# An antibody Fv against a PqqD family peptide chaperone

The target is an HPr-rel-A system PqqD family peptide chaperone from a Chloroflexota bacterium.

Target sequence: MDVARDRPKGREDISEELIDQDLFLYDEGTGAVHQLNSGAAMVWLLCDGAKDVAAIVEEILQSSTAEPEQVLTDVQNALQMFDELGLLANE

Starting Fv, with each chain numbered sequentially: VH: QVQLVQSGAEVKKPGASVKVSCKASGYTFTSAQMNWVRQATGQGLEWMGGMIVFLDFPGYAQKFQGRVTMTTNTAISTAYMELSSLRSEDTAVYYCVREPLPPRRNRGRGALEPWGQGTLVTVSS VL: QSVLTQPPSASGTPGQRVTISCSGSSSNIGVYAVSWYQQLPGTAPKLLIYSNNKRPSGVPDRFSGSKSGTSASLAIGGLQSEDEADYYCAAKDRSLSTKVVFGGGTRLTVL

Structure prediction before any mutation:
């Protein structure tokens, strides 16, 4: 995980398409396609470069019955995945 | 082609609740956020909240938190807004309005279209 | 109190150019695109400008938008009597991902 990403932002050159309940991300540069379930899609949409991890978690908790510790873990796992897939904008 | 058709006008007493429906057609209902915006007579537009439909993820204006609930029935492409504990100052026209979810590179669009025709809710004793 | 600040009224004569300002902050206009809405009396608002300066199909090119810093402007050139309406600016706000903030509206009178 890139710890320098204190306000994670999705790359602006990633194309997004919603098919059924899944968000598909297309990286035109690599040709890769990534399918996000609804939990990961929610985190992705909140990666706007304006929110830190705590703010992302807080927003999810306002509309969720999940435990705060579980939401934090899920957000961190999603951000780790986005970073490993090269989907986040560099600083 | 894209249409939002709202339920008809309502007259309510203080303390009651109202539930306004908004039936969508002409687009993939799950591909957008549905917003609810109200306007009292002679006043401006006031955002009440929105629902990111495919995530079933509502967000509410702080002013309405605890009194408003936004839901959907995706099988019939219909959004709902329920406002409880009505007061006379809740008398307004209530609009549903679509906000398309743009690609990442267009994240800042925030276009609100189309608007429903509006639903007049009158709260009086 | 609206989150975005607009003048409450504006006026012009036919053929003139009128501008309507919209002032926000770094939490909204500073980071998100501005849209503009025209509301004729007794009707729902109609999208006039999106993405700061783009017109939907059917909106005349005498309507234009711009954004600088935390402020935006709607310009109406070649003013016509049918332009008499209320005009609202709007943007997303970073405080909540679903949140839309509006200006207080500007009543345009064509003299």
């Amino acid at each position: 995980m890139d710890v320098a990403r204190d306000r994670p932002k999705g790359r602006e050159d990633i194309s997004e398409e919603l098919i059924d309940q899944d968000l598909f991300l297309y990286d035109e540069g690599t040709g890769a396609v990534h399918q996000l379930n609804s939990g990961a899609a929610m985190v992705w949409l909140l990666c706007d470069g304006a929110k830190d991890v705590a703010a992302i978690v807080e927003e999810i908790l306002q509309s969720s019955t999940a435990e705060p510790e579980q939401v934090l873990t899920d957000v961190q796992n999603a951000l780790q995945m986005f970073d490993e897939l090269g989907l986040l904008a560099n600083e | 082609q894209v249409q939002l058709v709202q339920s008809g006008a309502e007259v309510k007493k203080p303390g009651a609740s109202v539930k306004v429906s908004c039936k969508a057609s002409g687009y993939t209902f799950t591909s957008a956020q549905m917003n609810w915006v109200r306007q009292a007579t002679g006043q401006g537009l006031e955002w009440m909240g929105g629902m990111i439909v495919f995530l079933d993820f509502p967000g509410y204006a702080q002013k309405f938190q605890g009194r408003v609930t936004m839901t959907t029935n995706t099988a019939i492409s219909t959004a709902y807004m329920e406002l409880s504990s009505l007061r006379s100052e809740d008398t307004a026209v209530y609009y549903c309005v679509r906000e398309p979810l743009p690609p990442r590179r267009n994240r800042g669009r925030g276009a609100l279209e189309p608007w429903g025709q509006g639903t007049l809710v009158t709260v009086s004793s | 109190q609206s989150v975005l600040t607009q003048p409450p009224s504006a006026s012009g004569t036919p053929g003139q150019r009128v501008t309507i300002s919209c002032s926000g902050s770094s939490s909204n206009i500073g980071v998100y695109a501005v849209s503009w809405y025209q509301q004729l009396p007794g009707t729902a608002p109609k999208l006039l400008i999106y993405s700061n300066n783009k017109r939907p199909s059917g909106v005349p090119d005498r309507f234009s938008g711009s954004k600088s810093g935390t402020s935006a402007s709607l310009a109406i050139g070649g003013l016509q009597s049918e332009d008499e309406a209320d005009y609202y600016c709007a943007a997303k706000d970073r405080s909540l991902s679903t949140k839309v903030v509006f200006g207080g509206g500007t009543r345009l009178t064509v003299l």

All structures and binding outcomes described here are computed, not measured.

## CDR-H1, CDR-H3 and the light-chain loops

The first trial combines heavy A32S (CDR-H1), heavy R105N (CDR-H3) and light V31A (CDR-L1), replacing residues with no steady target contact. Computed binding is about the same. Heavy N105 only grazes target E16, and heavy R104 loses its hydrogen bond to the target C47 backbone. The starting design remains the current lead.

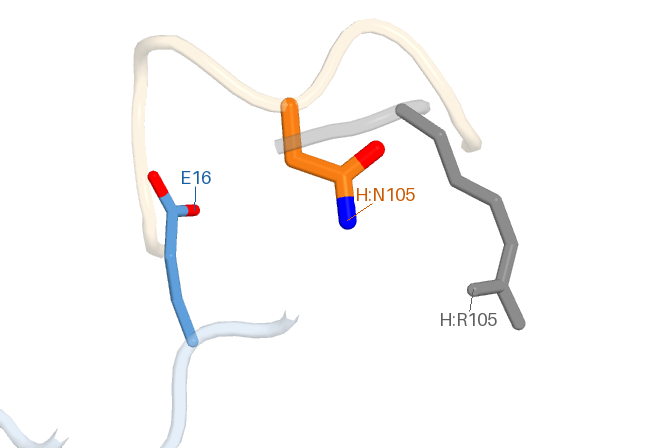
Heavy R105N near target E16, with the old side chain in gray, the new in orange and target residues in blue. The close-ups each come from a single predicted structure, whose polar contacts are dashed; the discussion ignores those that don't recur across predictions.

In CDR-L3, light L96M and T98Y replace a leucine resting against target E59 and a threonine that skims it. Computed binding goes down. Both new residues make only glancing contacts, and heavy R104 loses its bonds to target E16 and C47. Looser packing may contribute, and neither substitution is kept.

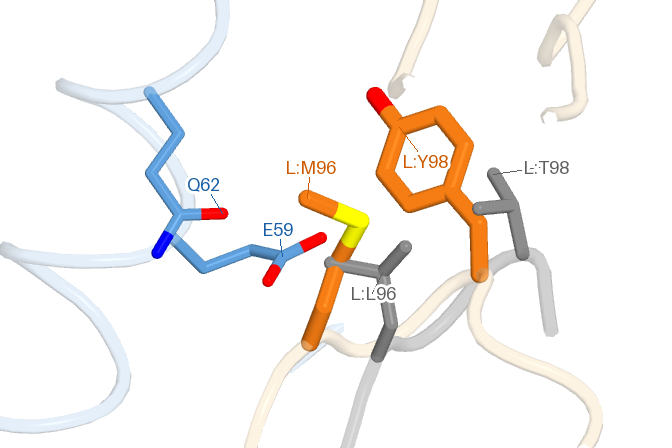
Light L96M and T98Y beside target E59 and Q62.

## CDR-H2 and the loops around it

Heavy F54, in CDR-H2, lies against target L18, Q21, A41 and L45, while heavy P58 and light S97 hydrogen-bond to target S63 and E59, respectively. Together, heavy F54M, heavy P58S and light S97R are predicted to be severely damaging. No reliable pose emerges, and with three contact sites altered, the cause cannot be assigned.

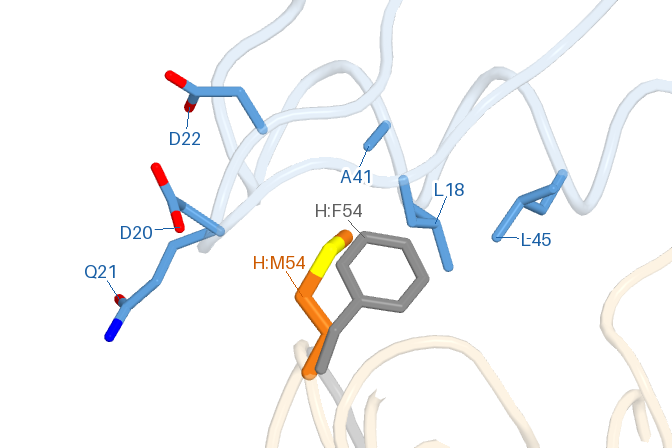
Heavy F54M with target L18, Q21, A41 and L45.

Light Y32H and T98K change a CDR-L1 tyrosine hydrogen-bonded to target D48 and the threonine near target E59. The pair is predicted to be tolerated. The histidine packs against D48 and the lysine forms a salt bridge with E59, but heavy P58 loses its bond to target S63. Gains and losses may cancel, and the current lead stands.

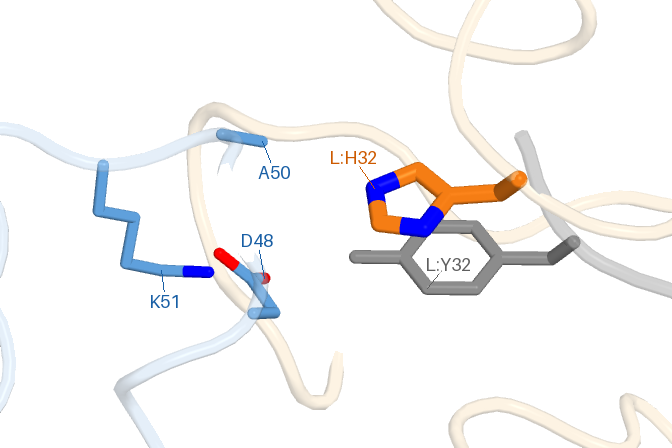
Light Y32H near target D48, A50 and K51.

Next come heavy R104K and light R94K. Heavy R104 contacts target G10, R11, E12, W44 and C47 and forms a salt bridge with E16; light R94 rests on target A50, close to the like charge of R7. Computed binding barely moves, and the pair is not adopted. Heavy K104 packs only against E12, and light K94 loses A50. Both sites stay positive, so charge may matter more here than precise packing.

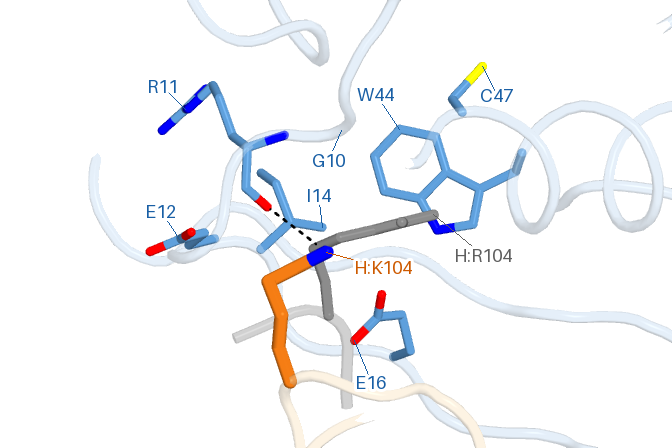
Heavy R104K among target G10, R11, E12, E16, W44 and C47.

Heavy F54Q alone puts a polar amide in place of the ring lying on target L18, Q21, A41 and L45. Computed binding goes down sharply. The complex cannot be placed with confidence, suggesting that this largely nonpolar patch needs a bulky hydrophobic partner.

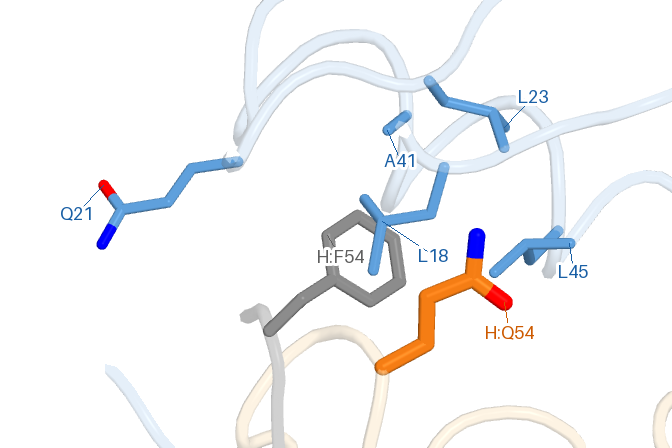
Heavy F54Q with target L18, Q21, A41 and L45.

Further along CDR-H2, heavy D56E changes a residue without steady contacts, and heavy P58Y replaces the proline that touches target S63 and bonds to it through its backbone. Computed binding goes up, and both substitutions enter the current lead. Heavy E56 makes no steady contact and Y58 keeps the backbone bond, so the contacts do not explain the gain.

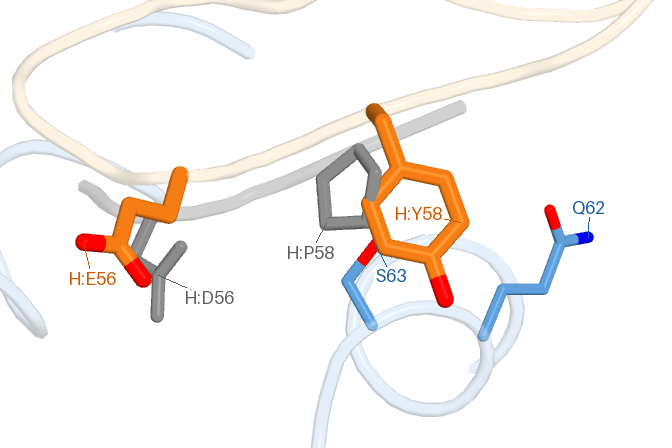
Heavy P58Y and D56E near target Q62 and S63.

## CDR-L3 and its heavy-chain partners

Heavy M34I, heavy P102A and light S97A are tried together. M34 has no steady target contact, P102 packs against target E16, and S97 bonds to target E59 through both backbone and side chain. The set is predicted to be damaging. Heavy A102 barely reaches E16 and light A97 keeps only the backbone bond. Either alanine may cost a contact without offering a replacement.

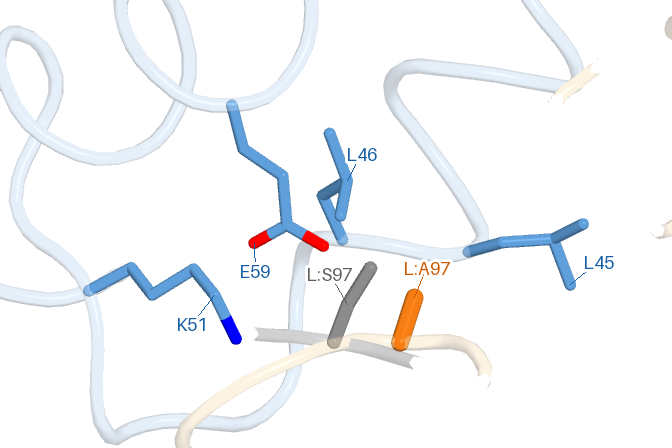
Light S97A with target L45, L46, K51 and E59.

Heavy S31L enlarges a CDR-H1 residue that brushes target L18, while light R94E reverses the charge beside target A50 and R7. Computed binding drops steeply. The glutamate forms a salt bridge with R7, and the leucine grazes target E16 and L23. These contacts leave the loss unexplained, though a negative charge may be unwelcome on this generally acidic target.

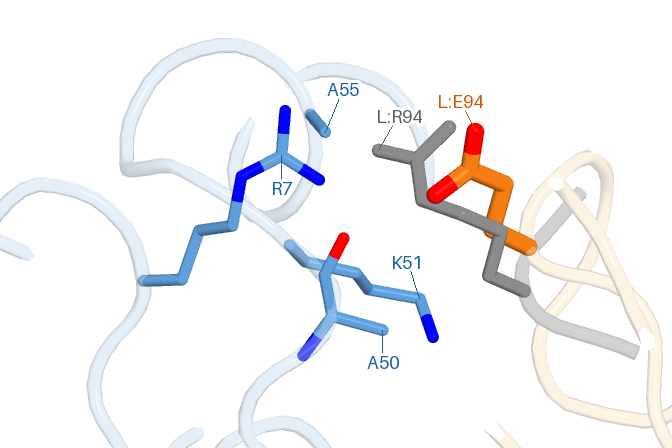
Light R94E near target R7, A50 and K51.

The next trial pairs heavy R109Y and G110N, at CDR-H3 positions without steady contacts, with light S97M, at the serine bonded to target E59. The combination is predicted to be advantageous, and all three are carried forward. The methionine keeps the backbone bond and reaches the helical target residues L45 and L46, while heavy Y109 and N110 make no steady contact. Light R94 gains a backbone bond to target K51, but heavy F54 leaves L45 and light Y32 leaves target D48. Covering the two leucines is a plausible source of the gain, though it is not isolated.

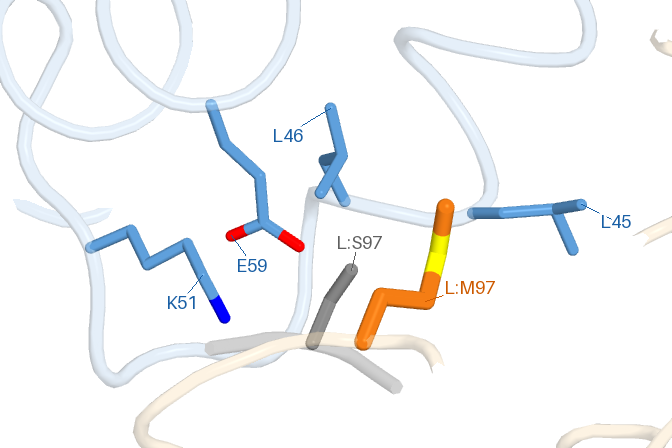
Light S97M with target L45, L46, K51 and E59.

## The target helices from L45 to S63

Heavy Y58P and light M97S restore two starting residues. In the current lead, Y58 packs against target S63 and makes backbone bonds to Q62 and S63, while M97 covers target L45 and L46. Computed binding goes down a long way. The proline retains only the S63 bond, and the serine trades the leucines for its old side-chain bond to target E59. Either loss could be responsible.

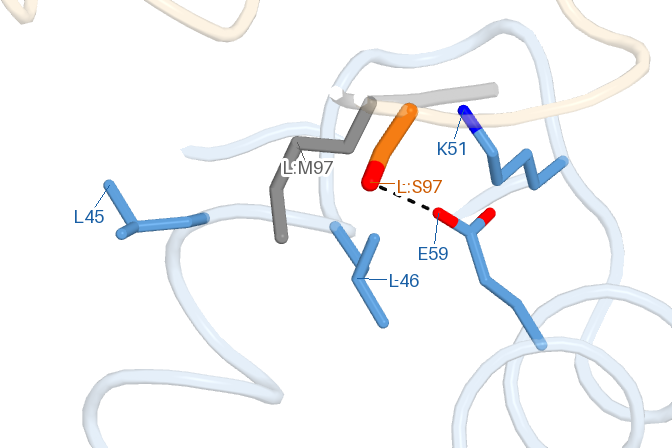
Light M97S with target L45, L46, K51 and E59.

Heavy Y58P is then made alone, again replacing the tyrosine at target Q62 and S63. This too is predicted to be highly damaging. The Q62 bond disappears, as does the packing of heavy F57 on target E59. Proline lacks a backbone NH and restricts loop shape, which may keep CDR-H2 from settling against the helix end. The result supports Y58's part in the earlier gain and leaves the separate value of light M97 uncertain.

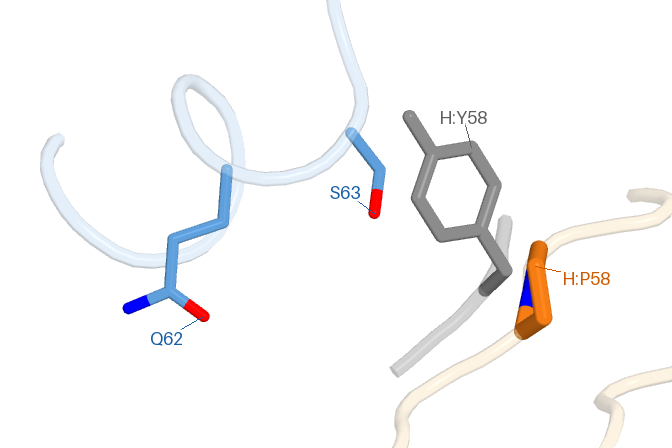
Heavy Y58P beside target Q62 and S63.

## CDR-H3 and the acidic strand

Heavy P103L replaces a proline that only just touches target E16. Computed binding goes up substantially, making this the current lead. The leucine packs against E16, neighboring heavy R104 gains a salt bridge with target E12 and a bond to the G10 backbone, and heavy F57 gains target I60. Heavy F54 loses target A41, and light R94 its bond to target K51. Leucine probably covers the nonpolar stem of E16 while letting the loop seat R104 better.

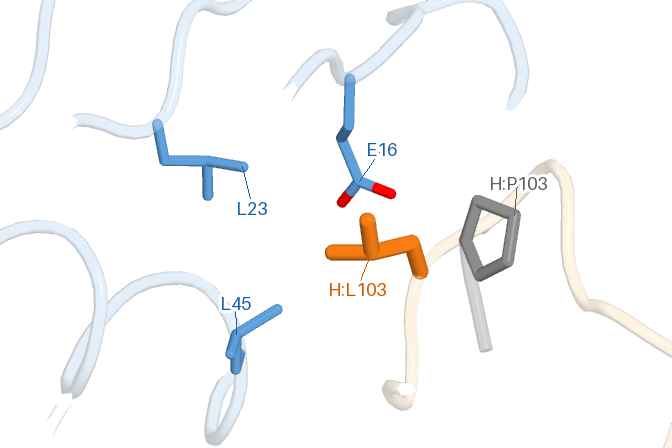
Heavy P103L with target E16, L23 and L45.

Heavy L103N exchanges the leucine on target E16 for a polar residue of similar size. A large fall in computed binding follows. Asparagine scarcely touches E16, and the recently gained contacts with target G10, E12 and I60 vanish. Removing proline is apparently not enough; the hydrophobic side chain seems to matter.

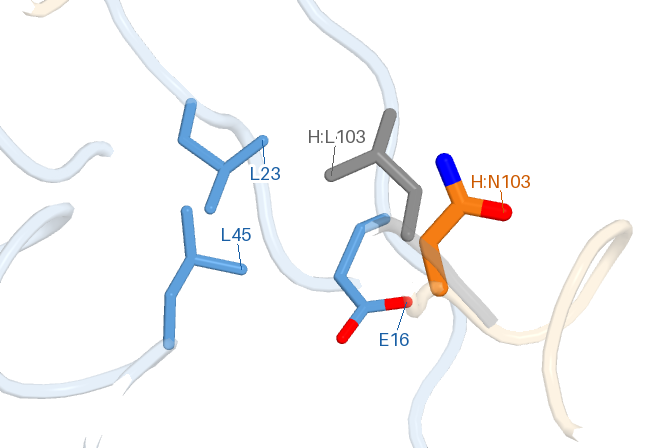
Heavy L103N with target E16, L23 and L45.

## CDR-L3 and the CDR-H2 aromatics

Light K92Y alters a CDR-L3 residue with no steady target contact. It is predicted to be very damaging. The tyrosine makes no steady contact either, yet heavy R104 loses its bonds to target G10 and E12, and light L96 leaves target E59. The effect is probably indirect, through loop arrangement or the lost positive charge.

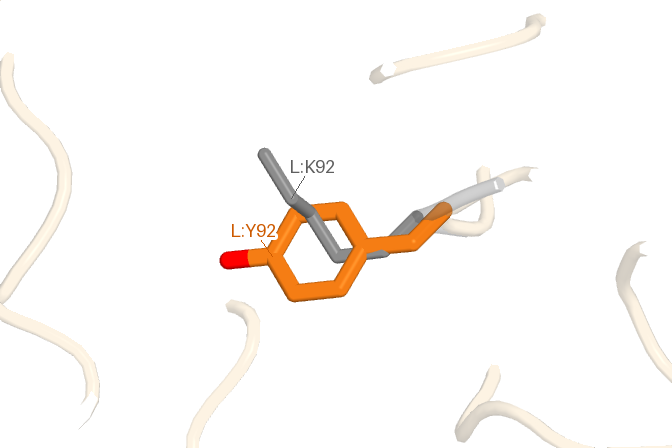
Light K92Y, with no target residue close enough to be drawn.

Heavy F54W and F57I replace two phenylalanines, the first now on target L18 and Q21, the second spanning target M42, E59, I60 and S63. Computed binding goes down markedly. Tryptophan adds target L23, A41 and a hydrogen bond to the Q21 backbone, but isoleucine retains only M42. Losing the broad ring at heavy 57 may outweigh those additions, although the two effects are not separated.

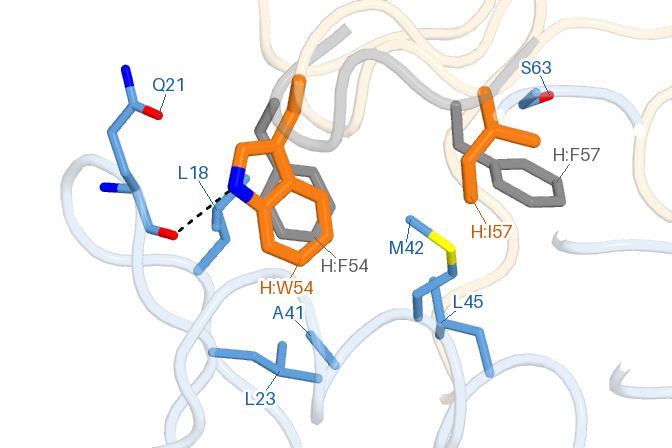
Heavy F54W and F57I with target L18, Q21, L23, A41, M42 and S63.

## What the target asks of a binder

The best design carries heavy D56E, P58Y, P103L, R109Y and G110N, plus light S97M. Its modelled interface is confident, and its predicted binding is far stronger than that of the start.

Final sequence: VH: QVQLVQSGAEVKKPGASVKVSCKASGYTFTSAQMNWVRQATGQGLEWMGGMIVFLEFYGYAQKFQGRVTMTTNTAISTAYMELSSLRSEDTAVYYCVREPLPLRRNRGYNALEPWGQGTLVTVSS VL: QSVLTQPPSASGTPGQRVTISCSGSSSNIGVYAVSWYQQLPGTAPKLLIYSNNKRPSGVPDRFSGSKSGTSASLAIGGLQSEDEADYYCAAKDRSLMTKVVFGGGTRLTVL

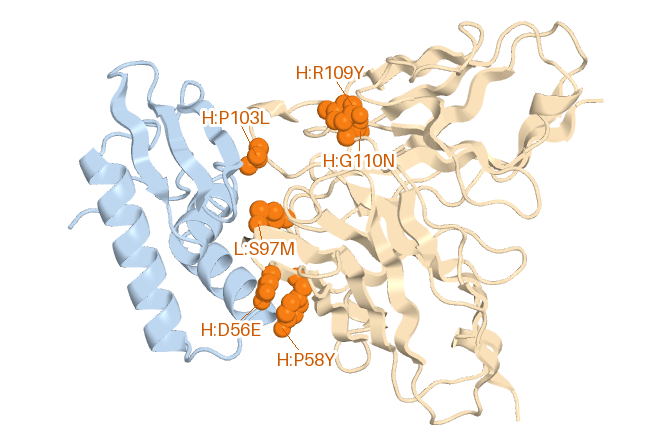
The final complex, with the target in pale blue, the binder in pale orange and side chains that differ from the start as orange spheres.

The predictions favor hydrophobic and aromatic side chains in CDR-H2: heavy F54 on target L18 and Q21, heavy L55 on target S38 and M42, heavy F57 across target M42, E59, I60 and S63, and heavy Y58 with its backbone bonded to target Q62 and S63. In CDR-L3, light L96 rests on target E59 and light M97 covers target L45 and L46, though both were varied only in combinations.

At the acidic strand, they favor leucine at heavy 103 followed by positive side chains: heavy R104 pairs with target E12 and E16, heavy R105 with target E17, and heavy R107 with target E12. That R105 could be replaced early on suggests not every charge is essential.

They disfavor glutamine at heavy 54, proline at heavy 58, asparagine or proline at heavy 103 and tyrosine at light 92. Combined substitutions also argue, less firmly, against shrinking heavy F57 or making light 94 acidic.